Researcher: The target is a Campylobacterales RNA polymerase sigma factor 70 region 4 type 2 domain-containing protein, possibly just one domain of it: MNFTESLTKHIDKLVGTLKSEEDLKEVLKRKLTKKELKVFIAIEEGKSIQETMELIKDDEERVNELYKVACKKVNQEKIKKELVDL

The starting design is a 91-residue minibinder: SKKELKKLKEEMLKEVKKNKKEYRKLLKKDPDEFVVFLLIQFNDVFLISEEYSDDADDDQYKIVKYVVKYVKDDSEEALKKADKILNKYLQ

Computed backbone of the complex, before any changes:
């Protein structure tokens, strides 16, 4: 998993430099729920919807909602600021 | 801490009541985006809840649906149900 590459895709108007991979993972663990993080990682690693549904034991609607929420959360200014070094 | 969770829960419920009219406008504009808005707006409540229950991820979805029902229908019963779920974590 390359958090830098994935977050660069989803973050609008990034100011500063993204933190190290270890720090990015730690921030996401603190700011996303357990299922949101699992879904974000699974989809960014290229896992299918079916594989992701099995991972979190939920339906497709829930998987899509979790992914959408995770992507929107990383774009929130409060969370985005914790992902970068200025 | 459970003290912090209780405070955040009470602030959440108060904010929902205070902003019901504005939330109703957001709900009417885009119901799916309103659900996302609630999940983001009350993220801290839901994150802390995970410390006290393995079911908290599933519960946040139920809580948000009850908040939507309160906003849509003025259902005080729905808001009480949301409160009841959150109180499970404070025991």
């Amino acid at each position: 998993m390359n958090f830098t590459e994935s977050l660069t895709k989803h973050i609008d108007k990034l100011v500063g430099t993204l933190k190290s991979e270890e720090d990015l993972k730690e921030v996401l663990k603190r700011k996303l729920t357990k299922k949101e993080l699992k879904v974000f990682i699974a989809i960014e690693e290229g896992k299918s919807i079916q594989e992701t549904m099995e991972l979190i034991k939920d339906d497709e609607e829930r998987v899509n909602e979790l992914y959408k929420v995770a992507c929107k959360k990383v774009n929130q200014e409060k969370i985005k600021k914790e992902l970068v070094d200025l | 801490s459970k003290k912090e969770l209780k405070k955040l829960k009470e602030e959440m419920l108060k904010e929902v009541k205070k902003n019901k009219k504005e939330y109703r406008k957001l709900l009417k504009k885009d119901p799916d985006e309103f659900v996302v808005f609630l999940l983001i707006q009350f993220n801290d409540v839901f994150l802390i809840s995970e410390e006290y229950s393995d079911d908290a991820d599933d519960d946040q979805y139920k809580i948000v649906k009850y908040v939507v029902k309160y906003v849509k229908d003025d259902s005080e019963e729905a808001l009480k149900k949301a409160d009841k779920i959150l109180n499970k974590y404070l025991q």

How does it sit?

Modeller: The structures are computed, so every binding effect is a prediction, not a measurement. Along binder helix 2, Glu33 forms salt bridges with target Lys68 and Lys72, while Val36, Leu39 and Ile40 lie against the target's Lys68 to Gln76 stretch. Binder Asn43, Leu47 and Glu50 meet target residues Lys31 to Lys34. From helix 3, Asp57 and Asp58 reach target Lys35, and Tyr61 rests on target Arg62 and Glu65.

Researcher: Should Y70W be considered a downgrade from the starting design?

Modeller: No, it is predicted to be a lateral move. Neither aromatic ring at this helix 3 position steadily touches the target. The start remains the parent sequence, which changes only when a round improves on it.

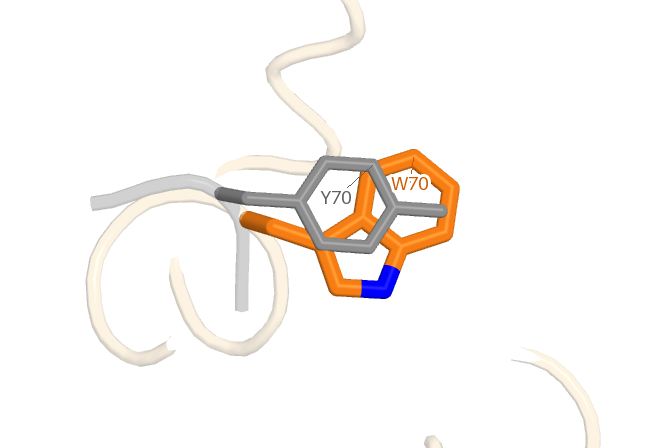
Y70W has no target residue near enough to draw, in a colour scheme showing old side chains gray, new ones orange and target residues blue. Dashes in these pictures mark polar contacts in a single prediction; only those that persist from model to model count as bonds in the text.

Researcher: Is D58E something I'd regret ordering?

Modeller: Not really; predicted binding is about unchanged. The longer acid loses the salt bridge to target Lys35 and stays near the like-charged target Asp58, suggesting that this bridge adds little overall.

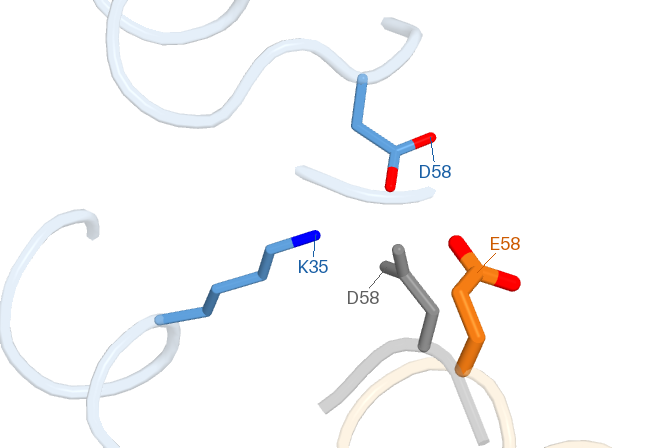
Binder D58E is shown with target Lys35 and Asp58.

Researcher: With E50D, would the binder hold on more firmly?

Modeller: No, about as firmly, by prediction. Aspartate still lies against target Thr33 and Lys34 and hydrogen-bonds to the latter's backbone, so a shorter acid seems sufficient.

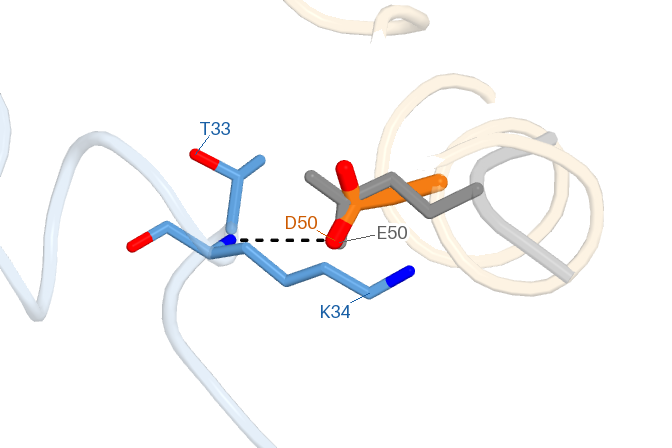
E50D is shown with target Thr33 and Lys34.

Researcher: Does the D57E variant bind less or more avidly than the parent sequence?

Modeller: About equally, as modelled. Glutamate keeps the hydrogen bonds to target Thr33 and the Lys35 backbone, though the binder backbone's bond to target Arg62 goes. The site apparently has room for a longer acid.

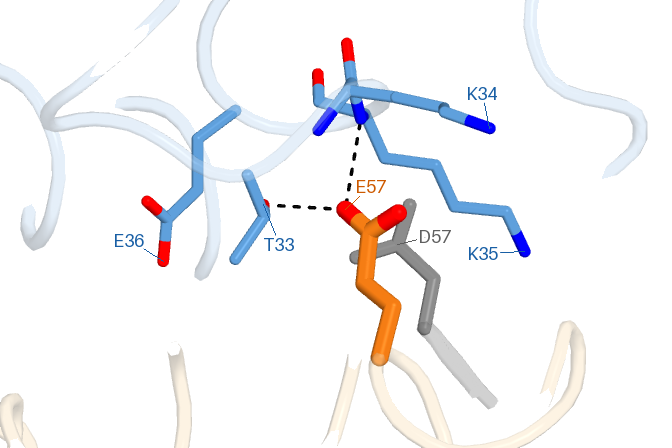
D57E is shown with target Thr33, Lys34, Lys35 and Glu36.

Researcher: Suppose someone swaps in D57L. Is that an upgrade?

Modeller: No, a predicted downgrade. No reliable pose emerges, so the new contacts are unknown. Leucine's side chain cannot make the hydrogen bonds both acids offer target Thr33 and Lys35, which may explain the loss.

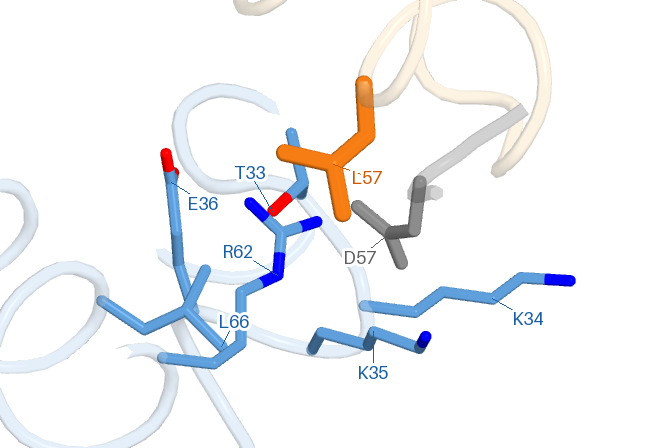
D57L is shown with target residues including Thr33, Lys35 and Arg62.

Researcher: Is V36E expected to increase affinity?

Modeller: No, little change is expected. Valine rests against target Lys68 and Lys72, and glutamate forms salt bridges with both. Exposed charge pairs often barely repay the cost of displacing water, and binder Asp57 also loses its hydrogen bond to target Thr33, so the effects may cancel.

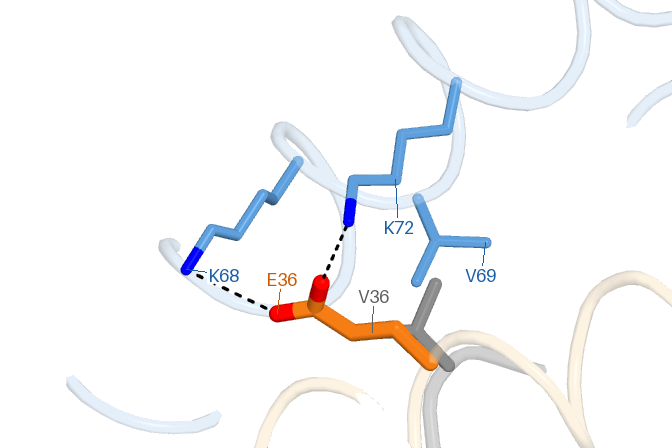
V36E is shown with target Lys68, Val69 and Lys72.

Researcher: Should S75D count as a downgrade?

Modeller: No, a predicted upgrade, and it joins the parent sequence. Neither side chain at this loop position has lasting target contact, but the pose shifts. Binder Asp32 gains a salt bridge to target Lys68 and Glu33 a hydrogen bond to target Gln76, while Asn43 loses its hydrogen bonds. These exchanges don't clearly explain the gain.

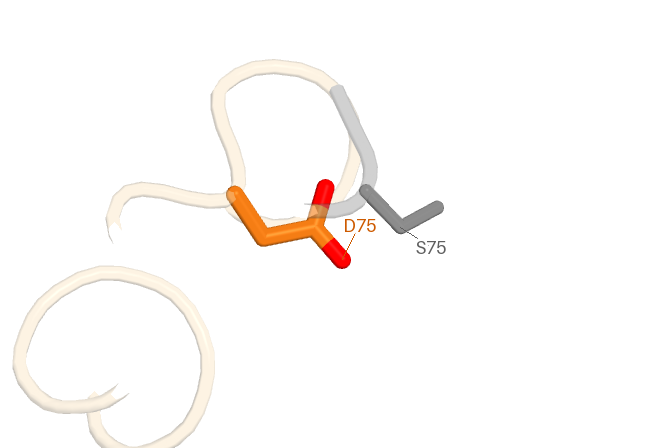
S75D is shown with no target residue close enough to draw.

Researcher: Would I regret ordering L39N?

Modeller: No, it improves predicted binding and is carried forward with S75D. Asparagine touches target Val69, as leucine does, and the pose moves again. Binder Glu33 replaces Asp32 as the partner of target Lys68, and Val35 settles against target Glu65. A polar side chain may suit these charged surroundings, though it makes no new bond to the target itself.

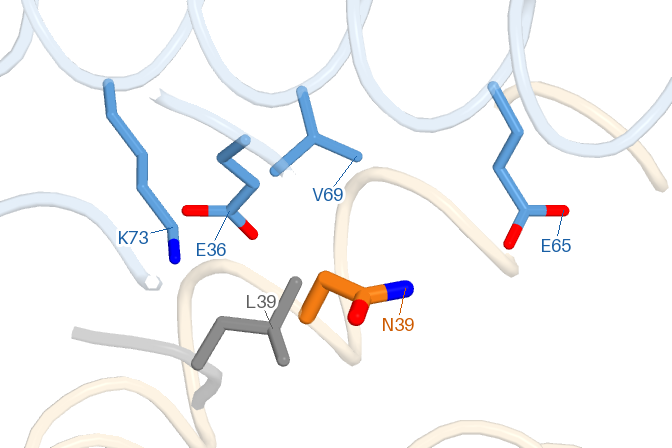
L39N is shown with target Glu36, Glu65, Val69 and Lys73.

Researcher: Would S1G give a firmer hold?

Modeller: No, the computed hold is about the same. The binder's first residue makes no stable target contact as either serine or glycine.

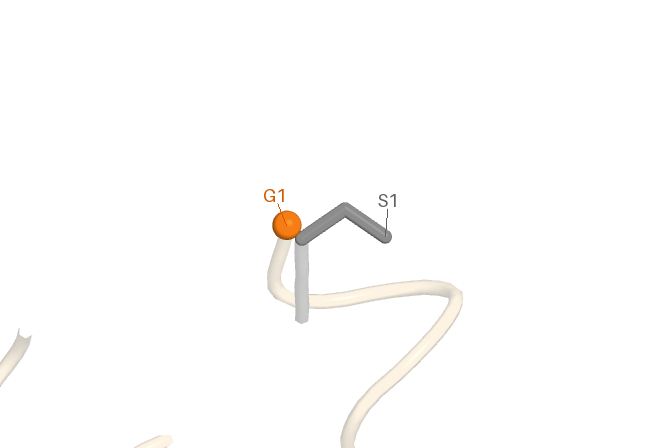
S1G is shown with no target residue within drawing range.

Researcher: Does the L47Y variant bind less or more avidly?

Modeller: Less avidly, by prediction. Leucine on helix 2 fits against target Arg30, Lys31, Leu32 and Thr33, whereas tyrosine reaches only Arg30 in a shifted pose. The larger, rigid ring probably fits this patch poorly.

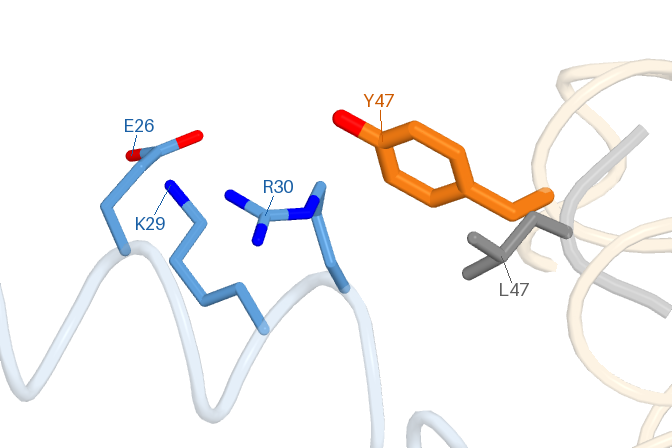
L47Y is shown with target Glu26, Lys29 and Arg30, with the old binder laid onto the new pose.

Researcher: Suppose V35K, I40T, D57E and Y61H go in together. Is that an upgrade?

Modeller: No, a large predicted downgrade, without a dependable pose. In the parent sequence, Val35, Ile40 and Tyr61 touch target Glu65, Gln76 and Arg62 respectively, and Asp57 now forms salt bridges with target Lys35 and Arg62. Losing nonpolar surface across both helices may hurt, but this round cannot single out one substitution.

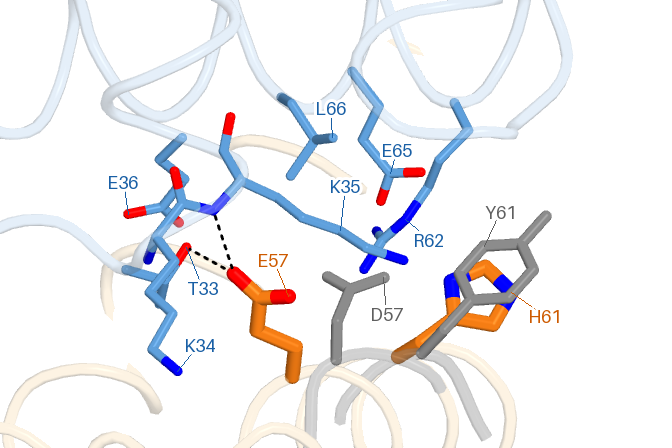
D57E and Y61H are shown with target residues including Thr33, Lys35, Arg62 and Glu65.

Researcher: Is I40E alone expected to raise affinity?

Modeller: No, a large decrease is expected. Isoleucine's packing against target Gln76 gives way to a hydrogen bond with it. That bond probably cannot compensate for putting a charge where a nonpolar side chain fits.

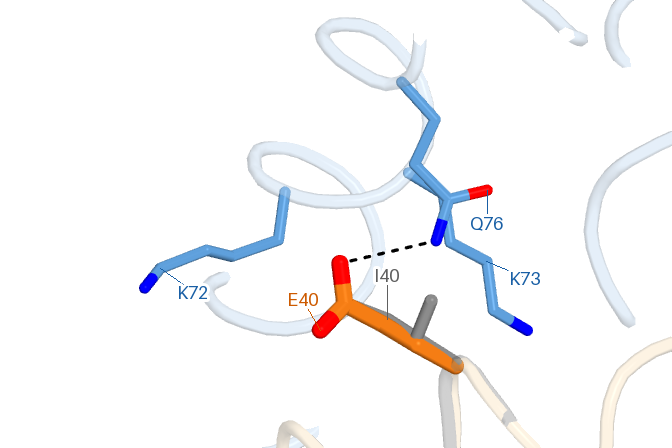
I40E is shown with target Lys72, Lys73 and Gln76.

Researcher: Should N43W be considered a downgrade?

Modeller: Yes, a predicted downgrade. In the current parent sequence, Asn43 again hydrogen-bonds to target Lys73 and the Lys31 backbone. Tryptophan instead bonds to the backbone of target Arg30 and lies across Lys31 to Thr33, displacing the binder. The small amide's link between two target segments seems worth more than added bulk.

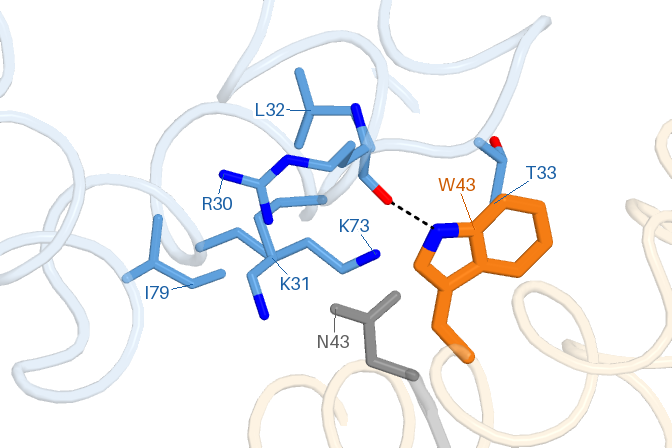
N43W is shown with target residues including Arg30, Lys31 and Lys73.

Researcher: Is I40H an order I'd regret?

Modeller: Probably; predicted binding gets far worse. With no trustworthy pose, what replaces the contact with target Gln76 is unknown. Like glutamate, histidine is more polar than isoleucine and differently shaped, which suggests a preference for an aliphatic side chain.

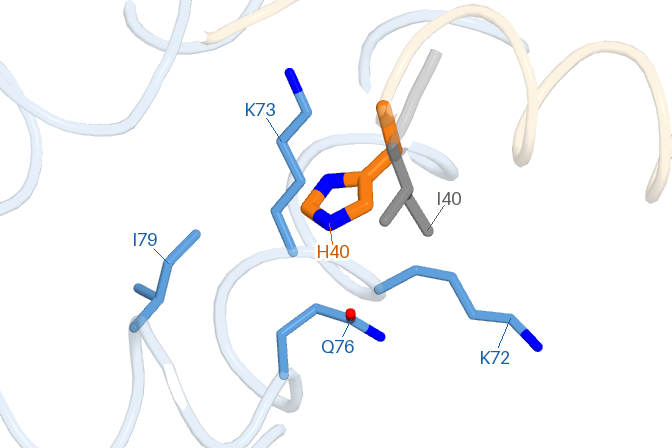
I40H is shown with target Lys72, Lys73, Gln76 and Ile79, with the variant laid onto the earlier design's pose.

Researcher: With N43S, F46E, E50K and D57E together, would the binder hold more firmly?

Modeller: No, far less firmly, as modelled. The pose shifts, Ser43 loses asparagine's hydrogen bonds, and Glu46 loses phenylalanine's glancing contact with target Thr33. Binder Lys50 gives up target Thr33 and Lys34, while Glu57 trades salt bridges for hydrogen bonds. Repulsion between Lys50 and this lysine-rich patch is plausible, but the effects aren't separable.

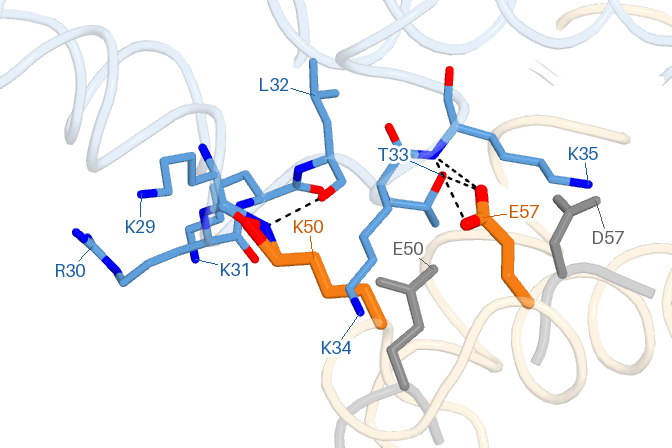
D57E and E50K are shown with target residues Lys29 through Lys35.

Researcher: Does the E50M variant bind less or more avidly?

Modeller: Far less avidly, by prediction. Methionine still touches target Thr33 but loses both the packing and the backbone hydrogen bond with target Lys34. Binder Asp57 also loses its salt bridges. Since aspartate is tolerated at position 50, the carboxylate seems to be what matters.

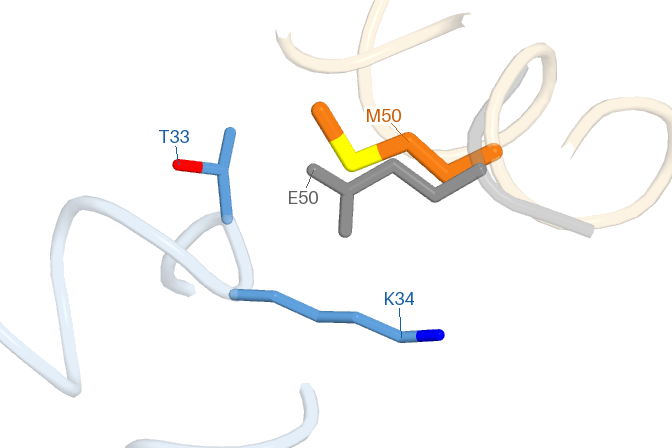
E50M is shown with target Thr33 and Lys34.

Researcher: Suppose someone combines S1G, Q41K, S49L and D54E. Is that an upgrade?

Modeller: Yes, a predicted upgrade, and all four are kept. Binder positions 1, 41 and 49 have no persistent target contact before or after. In the loop, Glu54 forms a salt bridge with target Lys34 that the shorter aspartate lacks, and elsewhere Ile40 gains contact with target Lys72. The bridge may contribute, but D54E is not tested alone.

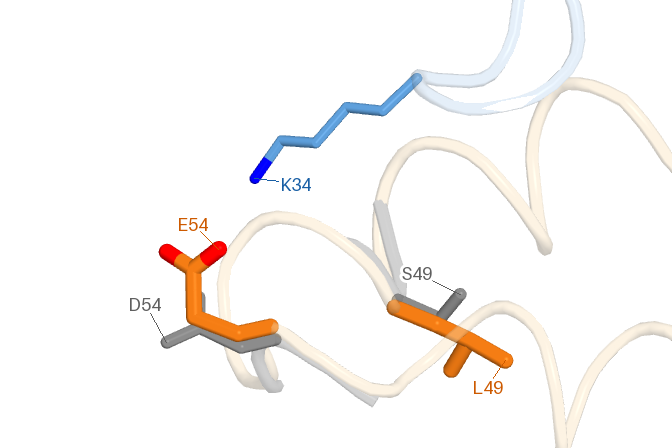
D54E and S49L are shown with target Lys34.

Researcher: Which design comes out best overall?

Modeller: The one carrying S1G, L39N, Q41K, S49L, D54E and S75D. It has a confidently modelled interface and is predicted to bind far better than the start: GKKELKKLKEEMLKEVKKNKKEYRKLLKKDPDEFVVFLNIKFNDVFLILEEYSEDADDDQYKIVKYVVKYVKDDDEEALKKADKILNKYLQ

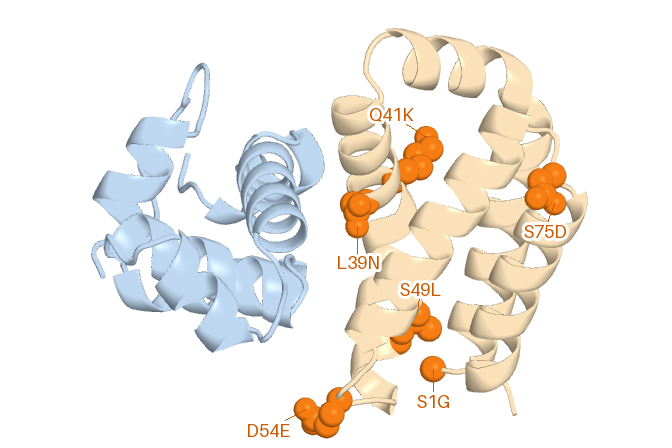
The whole final complex is shown with the target pale blue, the binder pale orange and side chains differing from the start as orange spheres.

Researcher: What does this target want from a binder?

Modeller: The predictions favor acids facing its lysines, alongside closely fitting aliphatic side chains. Binder helix 2 carries most of the interface: Glu33 pairs with target Lys68 and Lys72, Ile40 lies against target Lys72, Lys73 and Gln76, and Leu47 meets target Lys31 and Thr33. They favor asparagine at binder positions 39 and 43, and an acid of either length at 50 and 57. Binder Asp75 appears to help indirectly, and Glu54 belongs to a favorable combination.

They disfavor glutamate or histidine at binder position 40, bulky aromatics at 43 and 47, and nonpolar replacements for the acids at 50 and 57. As V36E shows, extra salt bridges alone need not improve predicted binding.